The surface this nanobody covers is mostly helical, with acidic and basic side chains set around a small hydrophobic patch, and it extends onto a loop near the target's C-terminus. The target is SpoIIID, a transcriptional regulator of bacterial sporulation. All structures and binding effects described here come from computational prediction, and none has been measured in a laboratory.

Target sequence: MRTDIDNRVLHFANIILKEKSTVRDVARIVGYSKSTVHKDLTERLKKIDVEKYERVRNLLEYNKNIRHIRGGMSTKHKYQIS

Starting nanobody: EVQLVESGGGLVQPGGSLRLSCAASGFTLGDYFMSWVRQAPGKGLEWVSYISKSGEYTNYADSVKGRFTISRDNSKNTLYLQMNSLRAEDTASYYCARDDDDSDEYAVWGQGTLVTVSS

Backbone model:
């Protein structure tokens, strides 16, 4: 039997995979903190659906490698205006 | 060269409608979340809306919910903002911006298109 948290974790996984996006983007879509989304996708998902976990892990590793090439980022300035 | 060019602004009466377009060149629009941001005369920038890469997920500032609709046509490399029921307080320069993953800044912006809502 799946819990409400299990359903949340699967929902987050479906979004990040469909949008080929980041933890930050999922967090703003679903209204949870980056920490919660990250924990759901890296710790909790593995216990619920290993196949989706592996796909998400591969996506997050790809994103990390791209970030290294593109340089560092700060999230506080996208919606902060002079 | 990476560019965003907004168009479709103009003078409109309160209650009227406008459709803004944002043409992207030098990159594939569908690889990015996109945002509309506006700046009223003498004011700071205000986020208006975003749209996900696929177009499935959107959100709006409370001030425009129910009146504005963001959309995209990735095959035409173009972003849109349909603005209905316009009000004087919607008067601003409107910018489309590429919403880069893991970036706090909009590194790619257009030059903006002016929308004036006045009787």
């Amino acid at each position: 039997m799946r819990t409400d948290i299990d359903n949340r974790v699967l929902h987050f996984a479906n979004i990040i995979l469909k949008e080929k996006s980041t933890v930050r983007d999922v967090a703003r879509i679903v209204g949870y903190s980056k920490s919660t989304v990250h924990k759901d996708l890296t710790e909790r998902l593995k216990k619920i659906d290993v196949e989706k976990y592996e796909r998400v892990r591969n996506l997050l590793e790809y994103n990390k490698n791209i970030r290294h090439i593109r340089g560092g980022m700060s999230t506080k300035h996208k919606y902060q205006i002079s | 060269e990476v560019q965003l060019v907004e168009s479709g602004g103009g003078l409109v009466q309160p209650g009227g409608s406008l459709r803004l377009s944002c043409a992207a060149s030098g990159f594939t629009l569908g690889d990015y979340f996109m945002s509309w941001v506006r700046q009223a005369p003498g004011k700071g920038l205000e986020w208006v809306s975003y749209i996900s890469k696929s177009g499935e997920y959107t959100n709006y500032a409370d001030s425009v919910k129910g009146r504005f609709t963001i959309s995209r046509d990735n095959s035409k490399n173009t972003l849109y903002l349909q603005m209905n029921s316009l009000r004087a307080e919607d008067t601003a320069s409107y910018y489309c911006a590429r919403d880069d993953d893991d970036s706090d800044e909009y590194a790619v912006w257009g030059q903006g298109t002016l929308v004036t809502v006045s009787s």

Residues are numbered sequentially along each chain, without an antibody numbering scheme. At the start, the binder's CDR2 gathers around target Glu19, its aromatic residues Phe33, Tyr50 and Tyr57 lie against target Ile29, and its acidic CDR3 faces target Arg24, Arg28, Arg67 and Lys78. Each variant is made from the best design so far, called the reference, and compared with it.

Y57Q with D102S probably impairs binding, according to the prediction. In the reference, binder Tyr57 rests on target Ile15, Glu19 and Ile29, while binder Asp102 touches target Thr22 and forms a salt bridge with Arg67. The variant cannot be placed reliably. Losing either the ring or the charge could explain the decline, and the starting design remains the reference.

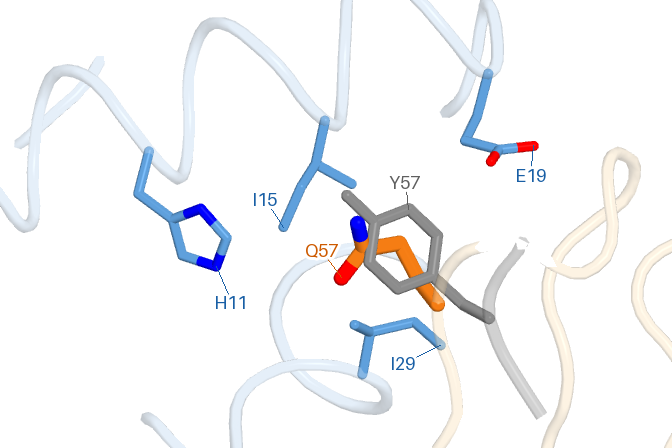
Y57Q beside target His11, Ile15, Glu19 and Ile29, with the old side chain gray, the new one orange and target residues blue. In every panel, a dashed line is a polar contact in that particular model; the text goes by what most predictions agree on, which may be fewer bonds.

Predicted affinity (D101P, E105G): an improvement over the reference. Binder Pro101 keeps the aspartate's contact with target Thr22 while removing a negative charge near target Asp25. Binder Gly105 gives up the glutamate's contact with target His77. The pose shifts, bringing binder Asp99 near target Asp25 and breaking the backbone hydrogen bond between binder Asp104 and target Lys78. Local relief of repulsion or a better loop shape may be responsible, but the changes cannot be separated. Both enter the reference.

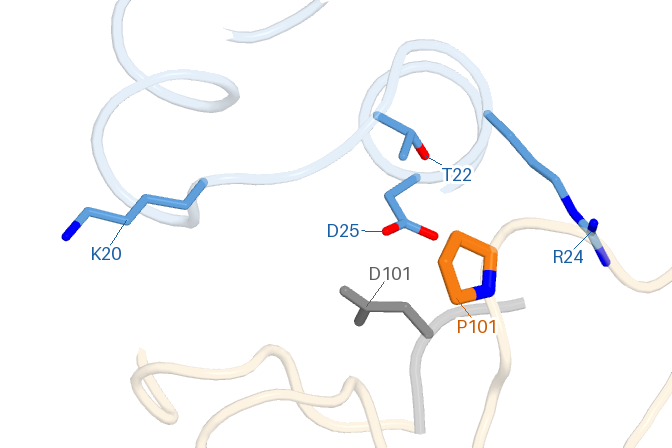
D101P with target Lys20, Thr22, Arg24 and Asp25.

In variant S54R, S103A, modelled target binding is greatly diminished. Binder Ser54 hydrogen-bonds to target Glu19 through both backbone and side chain, whereas binder Ser103 only grazes target Arg24. No dependable pose emerges. Replacing the small hydroxyl at 54 seems the likelier cause, even though arginine offers a charge complementary to glutamate.

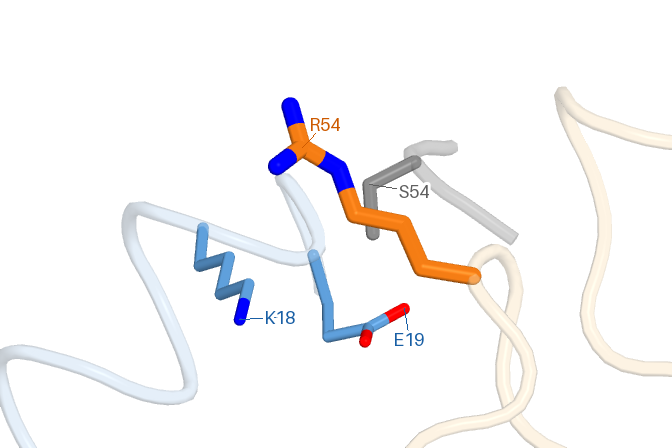
S54R with target Lys18 and Glu19.

Expected effect on affinity of E56D, D99G and G105E: strongly detrimental. The reference has salt bridges from binder Glu56 to target Lys18 and from binder Asp99 to target Arg28, while binder Gly105 makes no lasting contact. The variant's placement is uncertain. Adding a glycine at one point in CDR3 and removing one at another may alter the loop's shape.

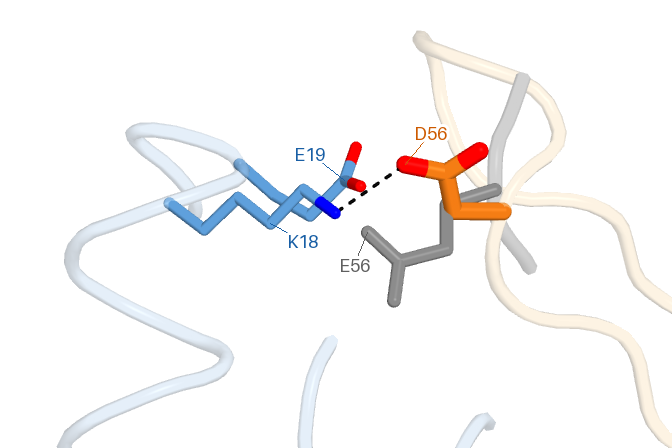
E56D beside target Lys18 and Glu19.

S52N with G105S is predicted to impair binding severely. Binder Ser52 sits against target Glu19 and hydrogen-bonds to it. Asparagine can also donate a hydrogen bond but may be too large here, and serine at binder position 105 allows fewer backbone shapes than glycine. Without a trustworthy pose, both explanations remain open.

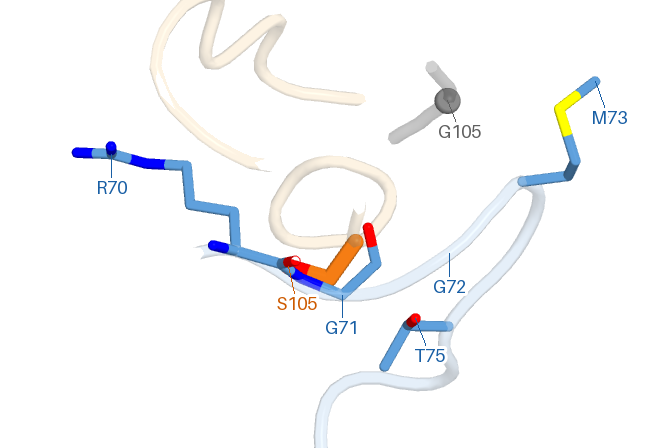
G105S, laid onto the earlier design's pose, near target Arg70, Gly71, Gly72, Met73 and Thr75.

Computed affinity (S52E, D99S): a large decline from the reference. The changes remove the binder hydroxyl that bonds to target Glu19 and the carboxylate that pairs with target Arg28, and the complex is no longer well defined. A glutamate at binder position 52 would put bulk and negative charge beside target Glu19, a plausible source of the loss.

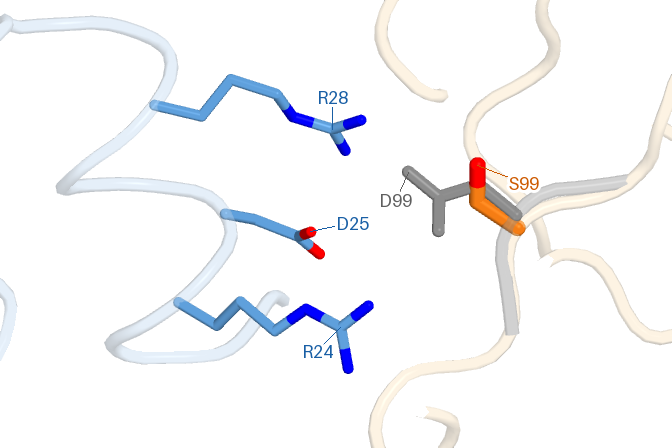
D99S, overlaid on the earlier design's pose, with target Arg24, Asp25 and Arg28.

In variant S54A, Y57F, S103I, predicted target binding is sharply diminished. Each change deletes a hydroxyl, but only that of binder Ser54 has a hydrogen bond to the target in the reference, at Glu19. Phenylalanine could in principle preserve the packing of binder Tyr57 on target Ile15 and Ile29. Suspicion therefore leans toward position 54, with no reliable pose to confirm it.

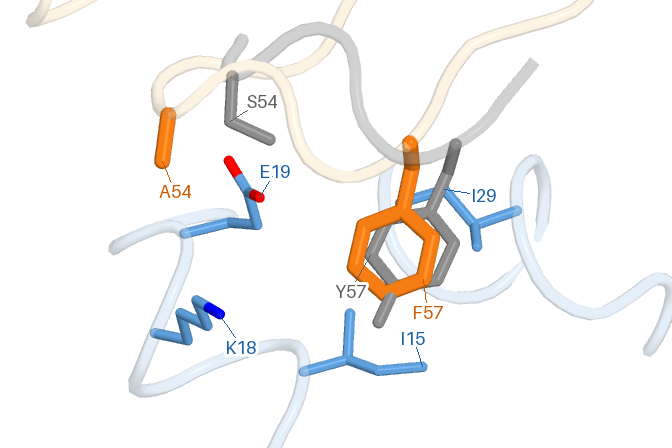
Y57F and S54A with target Ile15, Lys18, Glu19 and Ile29.

Modelled effect on affinity of S54F and G105A: strongly detrimental. A bulky ring replaces the binder serine that bonds to target Glu19, and the variant finds no convincing placement. Arginine, alanine and phenylalanine at 54 all lack the hydroxyl, which suggests a shared cause, although each arrives with other changes.

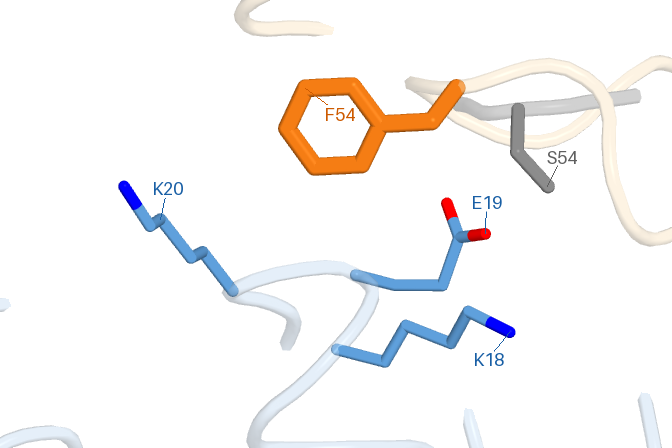
S54F with target Lys18, Glu19 and Lys20.

E56R with A107S probably weakens binding, as modelled. The salt bridge from binder Glu56 to target Lys18 gives way to an arginine near that same positive charge. Binder position 107 also loses a faint contact with target Thr75, and the pose moves. Although target Glu19 is nearby, the lysine appears to determine which charge suits position 56.

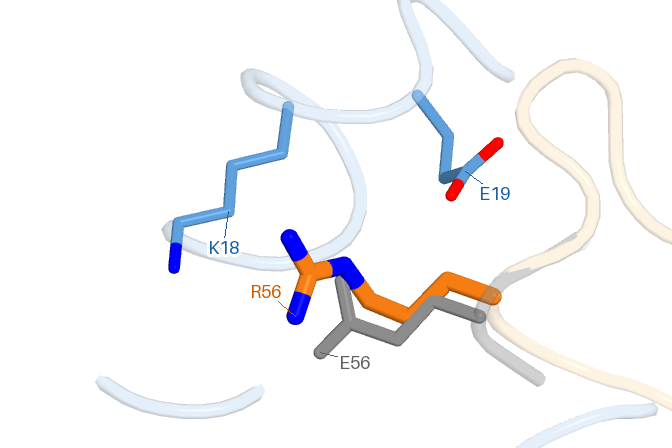
E56R with target Lys18 and Glu19.

Predicted affinity (Y32A, Y50R): a steep decline from the reference. Binder Tyr50 lies against target Arg28 and Ile29, while binder Tyr32 merely brushes target Arg70. The new contacts cannot be established. Arginine at 50 would exchange an aromatic surface for a positive charge beside a target arginine, which may account for the result.

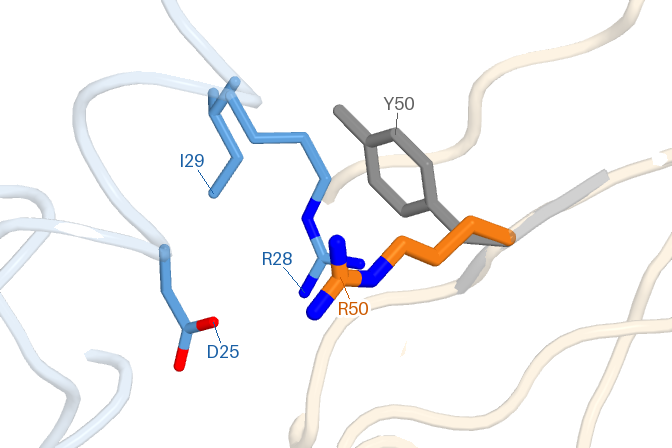
Y50R, laid onto the earlier design's pose, with target Asp25, Arg28 and Ile29.

In variant Y32T, F33S, A107S, computed target binding is diminished. Binder Phe33 covers target Ser21, Asp25 and Ile29, whereas its serine replacement only hydrogen-bonds to Asp25. The marginal contacts at binder positions 32 and 107 disappear. In the shifted pose, binder Tyr50 bonds to target Asp25, binder Asn59 bonds to the backbone of target Arg28, and binder Asp104 pairs with target Lys34. These polar gains apparently do not repay the lost packing.

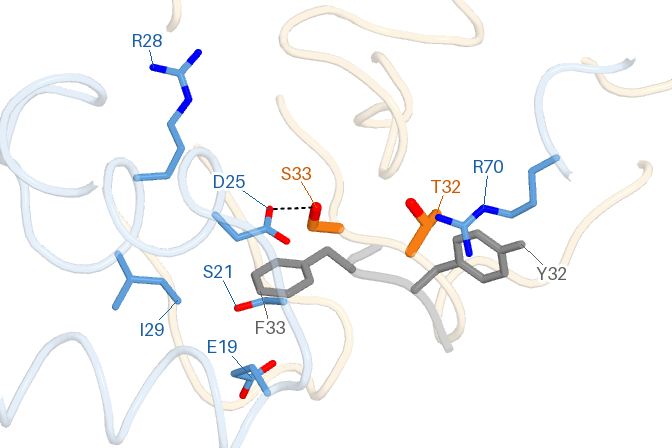
F33S and Y32T with target Glu19, Ser21, Asp25, Arg28, Ile29 and Arg70.

Expected effect on affinity of D100I and D102N: detrimental. In the reference, binder Asp102 rests on target Arg67 and forms a salt bridge with Arg70. As the pose shifts, the asparagine touches target Thr22 and Arg67 and makes a backbone hydrogen bond to the latter, but the salt bridge is gone. Binder Ile100 skims target Arg24, as the aspartate does, and also Arg70 and Ser74. Removing negative charge beside this basic surface is a reasonable explanation.

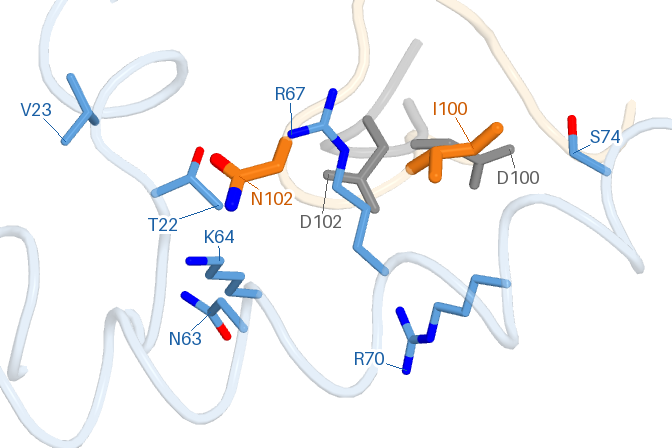
D102N and D100I with target residues including Thr22, Arg67, Arg70 and Ser74.

S52N with Y106L is expected to impair binding greatly. Binder Tyr106 has no persistent target contact in the reference, whereas binder Ser52 bonds directly to target Glu19. The variant has no settled pose. Asparagine at 52 now accompanies a large loss with a different partner change, strengthening the inference that this site needs serine.

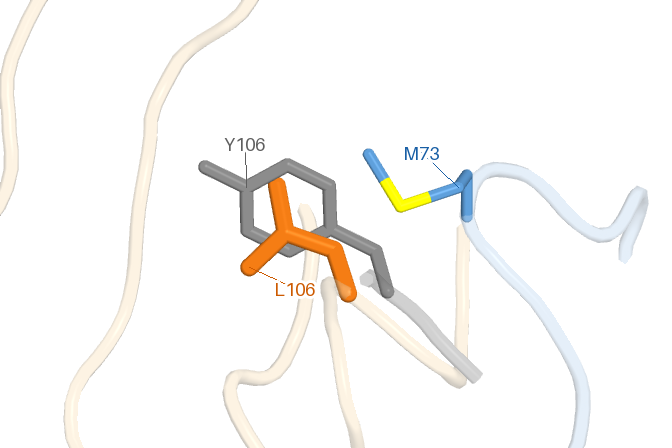
Y106L, overlaid on the earlier design's pose, with target Met73.

Modelled affinity (F33R, K53L): a large decline from the reference. The changes replace the binder ring that covers target Ser21, Asp25 and Ile29, and the lysine that hydrogen-bonds to the backbone of target Glu19 and Lys20. Leucine's side chain cannot make those bonds, and arginine is a poor substitute for a nonpolar ring. Either could matter, and the pose is too uncertain to decide.

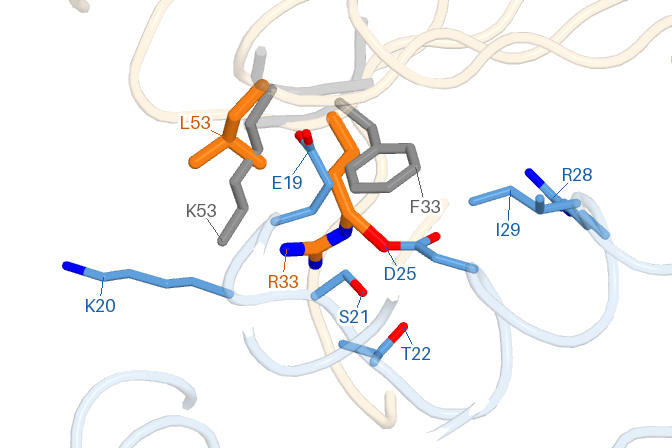
F33R and K53L with target Glu19, Lys20, Ser21, Thr22, Asp25, Arg28 and Ile29.

In variant E56D, D99P, Y106I, predicted target binding is greatly enhanced. Binder Asp56 keeps the salt bridge to target Lys18 and remains near Glu19. Binder Pro99 trades a salt bridge with target Arg28 for packing against it, and removes a negative charge near target Asp25. Binder Ile106 reaches target Ile81. With the pose shifted, binder Phe33 also touches target Glu19, and binder Asn59 bonds to the backbone of target Arg28 and meets Ile29, which binder Tyr50 leaves. Glycine and serine at 99 also remove the charge, yet their variants fare poorly, so proline's rigidity may matter, or their partner changes may mask a benefit. All three changes enter the reference.

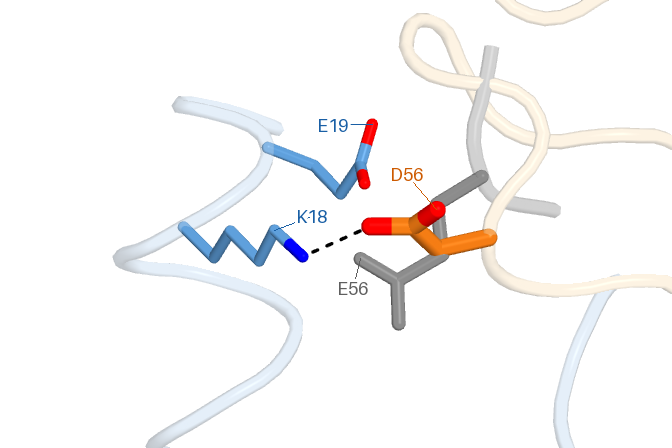
E56D next to target Lys18 and Glu19.

Effect on affinity of L29F, D56E and I106Y: essentially none expected. Binder position 29 has no stable target contact with either residue. Binder Glu56 pairs with target Lys18 as the aspartate does, and binder Tyr106 takes over the contact with target Ile81. New links from binder Asn59 to the backbone of target Ile29 and from binder Asp104 to target Lys34 bring no evident gain, so the reference stands. Since 56 and 106 revert at little cost, D99P likely supplies most of the preceding improvement, provided L29F is neutral.

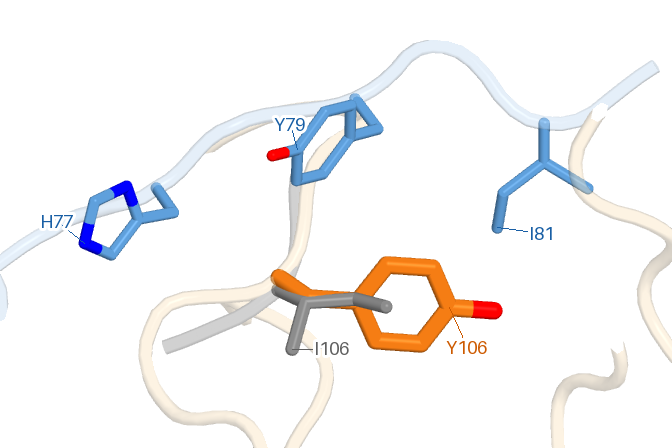
I106Y with target His77, Tyr79 and Ile81.

S52T, T58S and D102N together are predicted to impair binding severely. Threonine retains the hydroxyl that binder Ser52 offers target Glu19, but its extra methyl group may crowd the site. Binder Asn102 lacks the charge that pairs with target Arg70, while binder Thr58 has only a glancing contact with target Ile29 to lose. No reliable pose is available to apportion the loss, and the reference is unchanged.

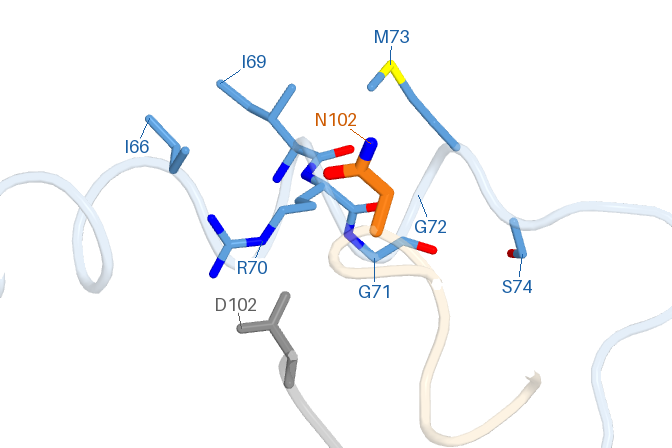
D102N, laid onto the earlier design's pose, with target residues including Ile66, Ile69, Arg70 and Ser74.

The best design overall carries E56D, D99P, D101P, E105G and Y106I. It is predicted to bind far better than the start, and its interface is modelled with confidence.

Final sequence: EVQLVESGGGLVQPGGSLRLSCAASGFTLGDYFMSWVRQAPGKGLEWVSYISKSGDYTNYADSVKGRFTISRDNSKNTLYLQMNSLRAEDTASYYCARPDPDSDGIAVWGQGTLVTVSS

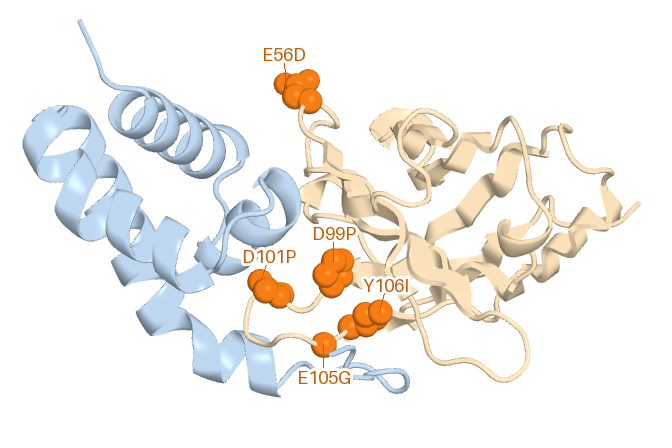
The whole final complex, with the target pale blue, the binder pale orange and the side chains that differ from the start as orange spheres.

The predictions favor a binder that holds target Glu19 in a close network of CDR2 hydrogen bonds, using small serines at 52 and 54 with Lys53 between them. They favor an acid of either length at binder position 56 for target Lys18. Aromatic residues at binder positions 33, 50 and 57 cover the surface formed by target Ile15, Asp25, Arg28 and Ile29. Because every variant combines changes, these preferences for single positions are inferences.

In CDR3, the favored pattern has prolines at 99 and 101 in place of acids near target Asp25, together with Gly105. Acids remain where they meet positive partners: binder Asp100 with target Lys78, binder Asp102 with target Arg70, and binder Asp104 with target Arg24. Either isoleucine or tyrosine serves at binder position 106 against target Ile81, and the binder's framework Leu45 and Trp109 add packing around target Tyr79. The predictions argue against replacing the serines at 52 and 54, placing positive charge at 50 or 56, neutralizing the acids at 100 and 102, and trading the interface's aromatic rings for polar side chains.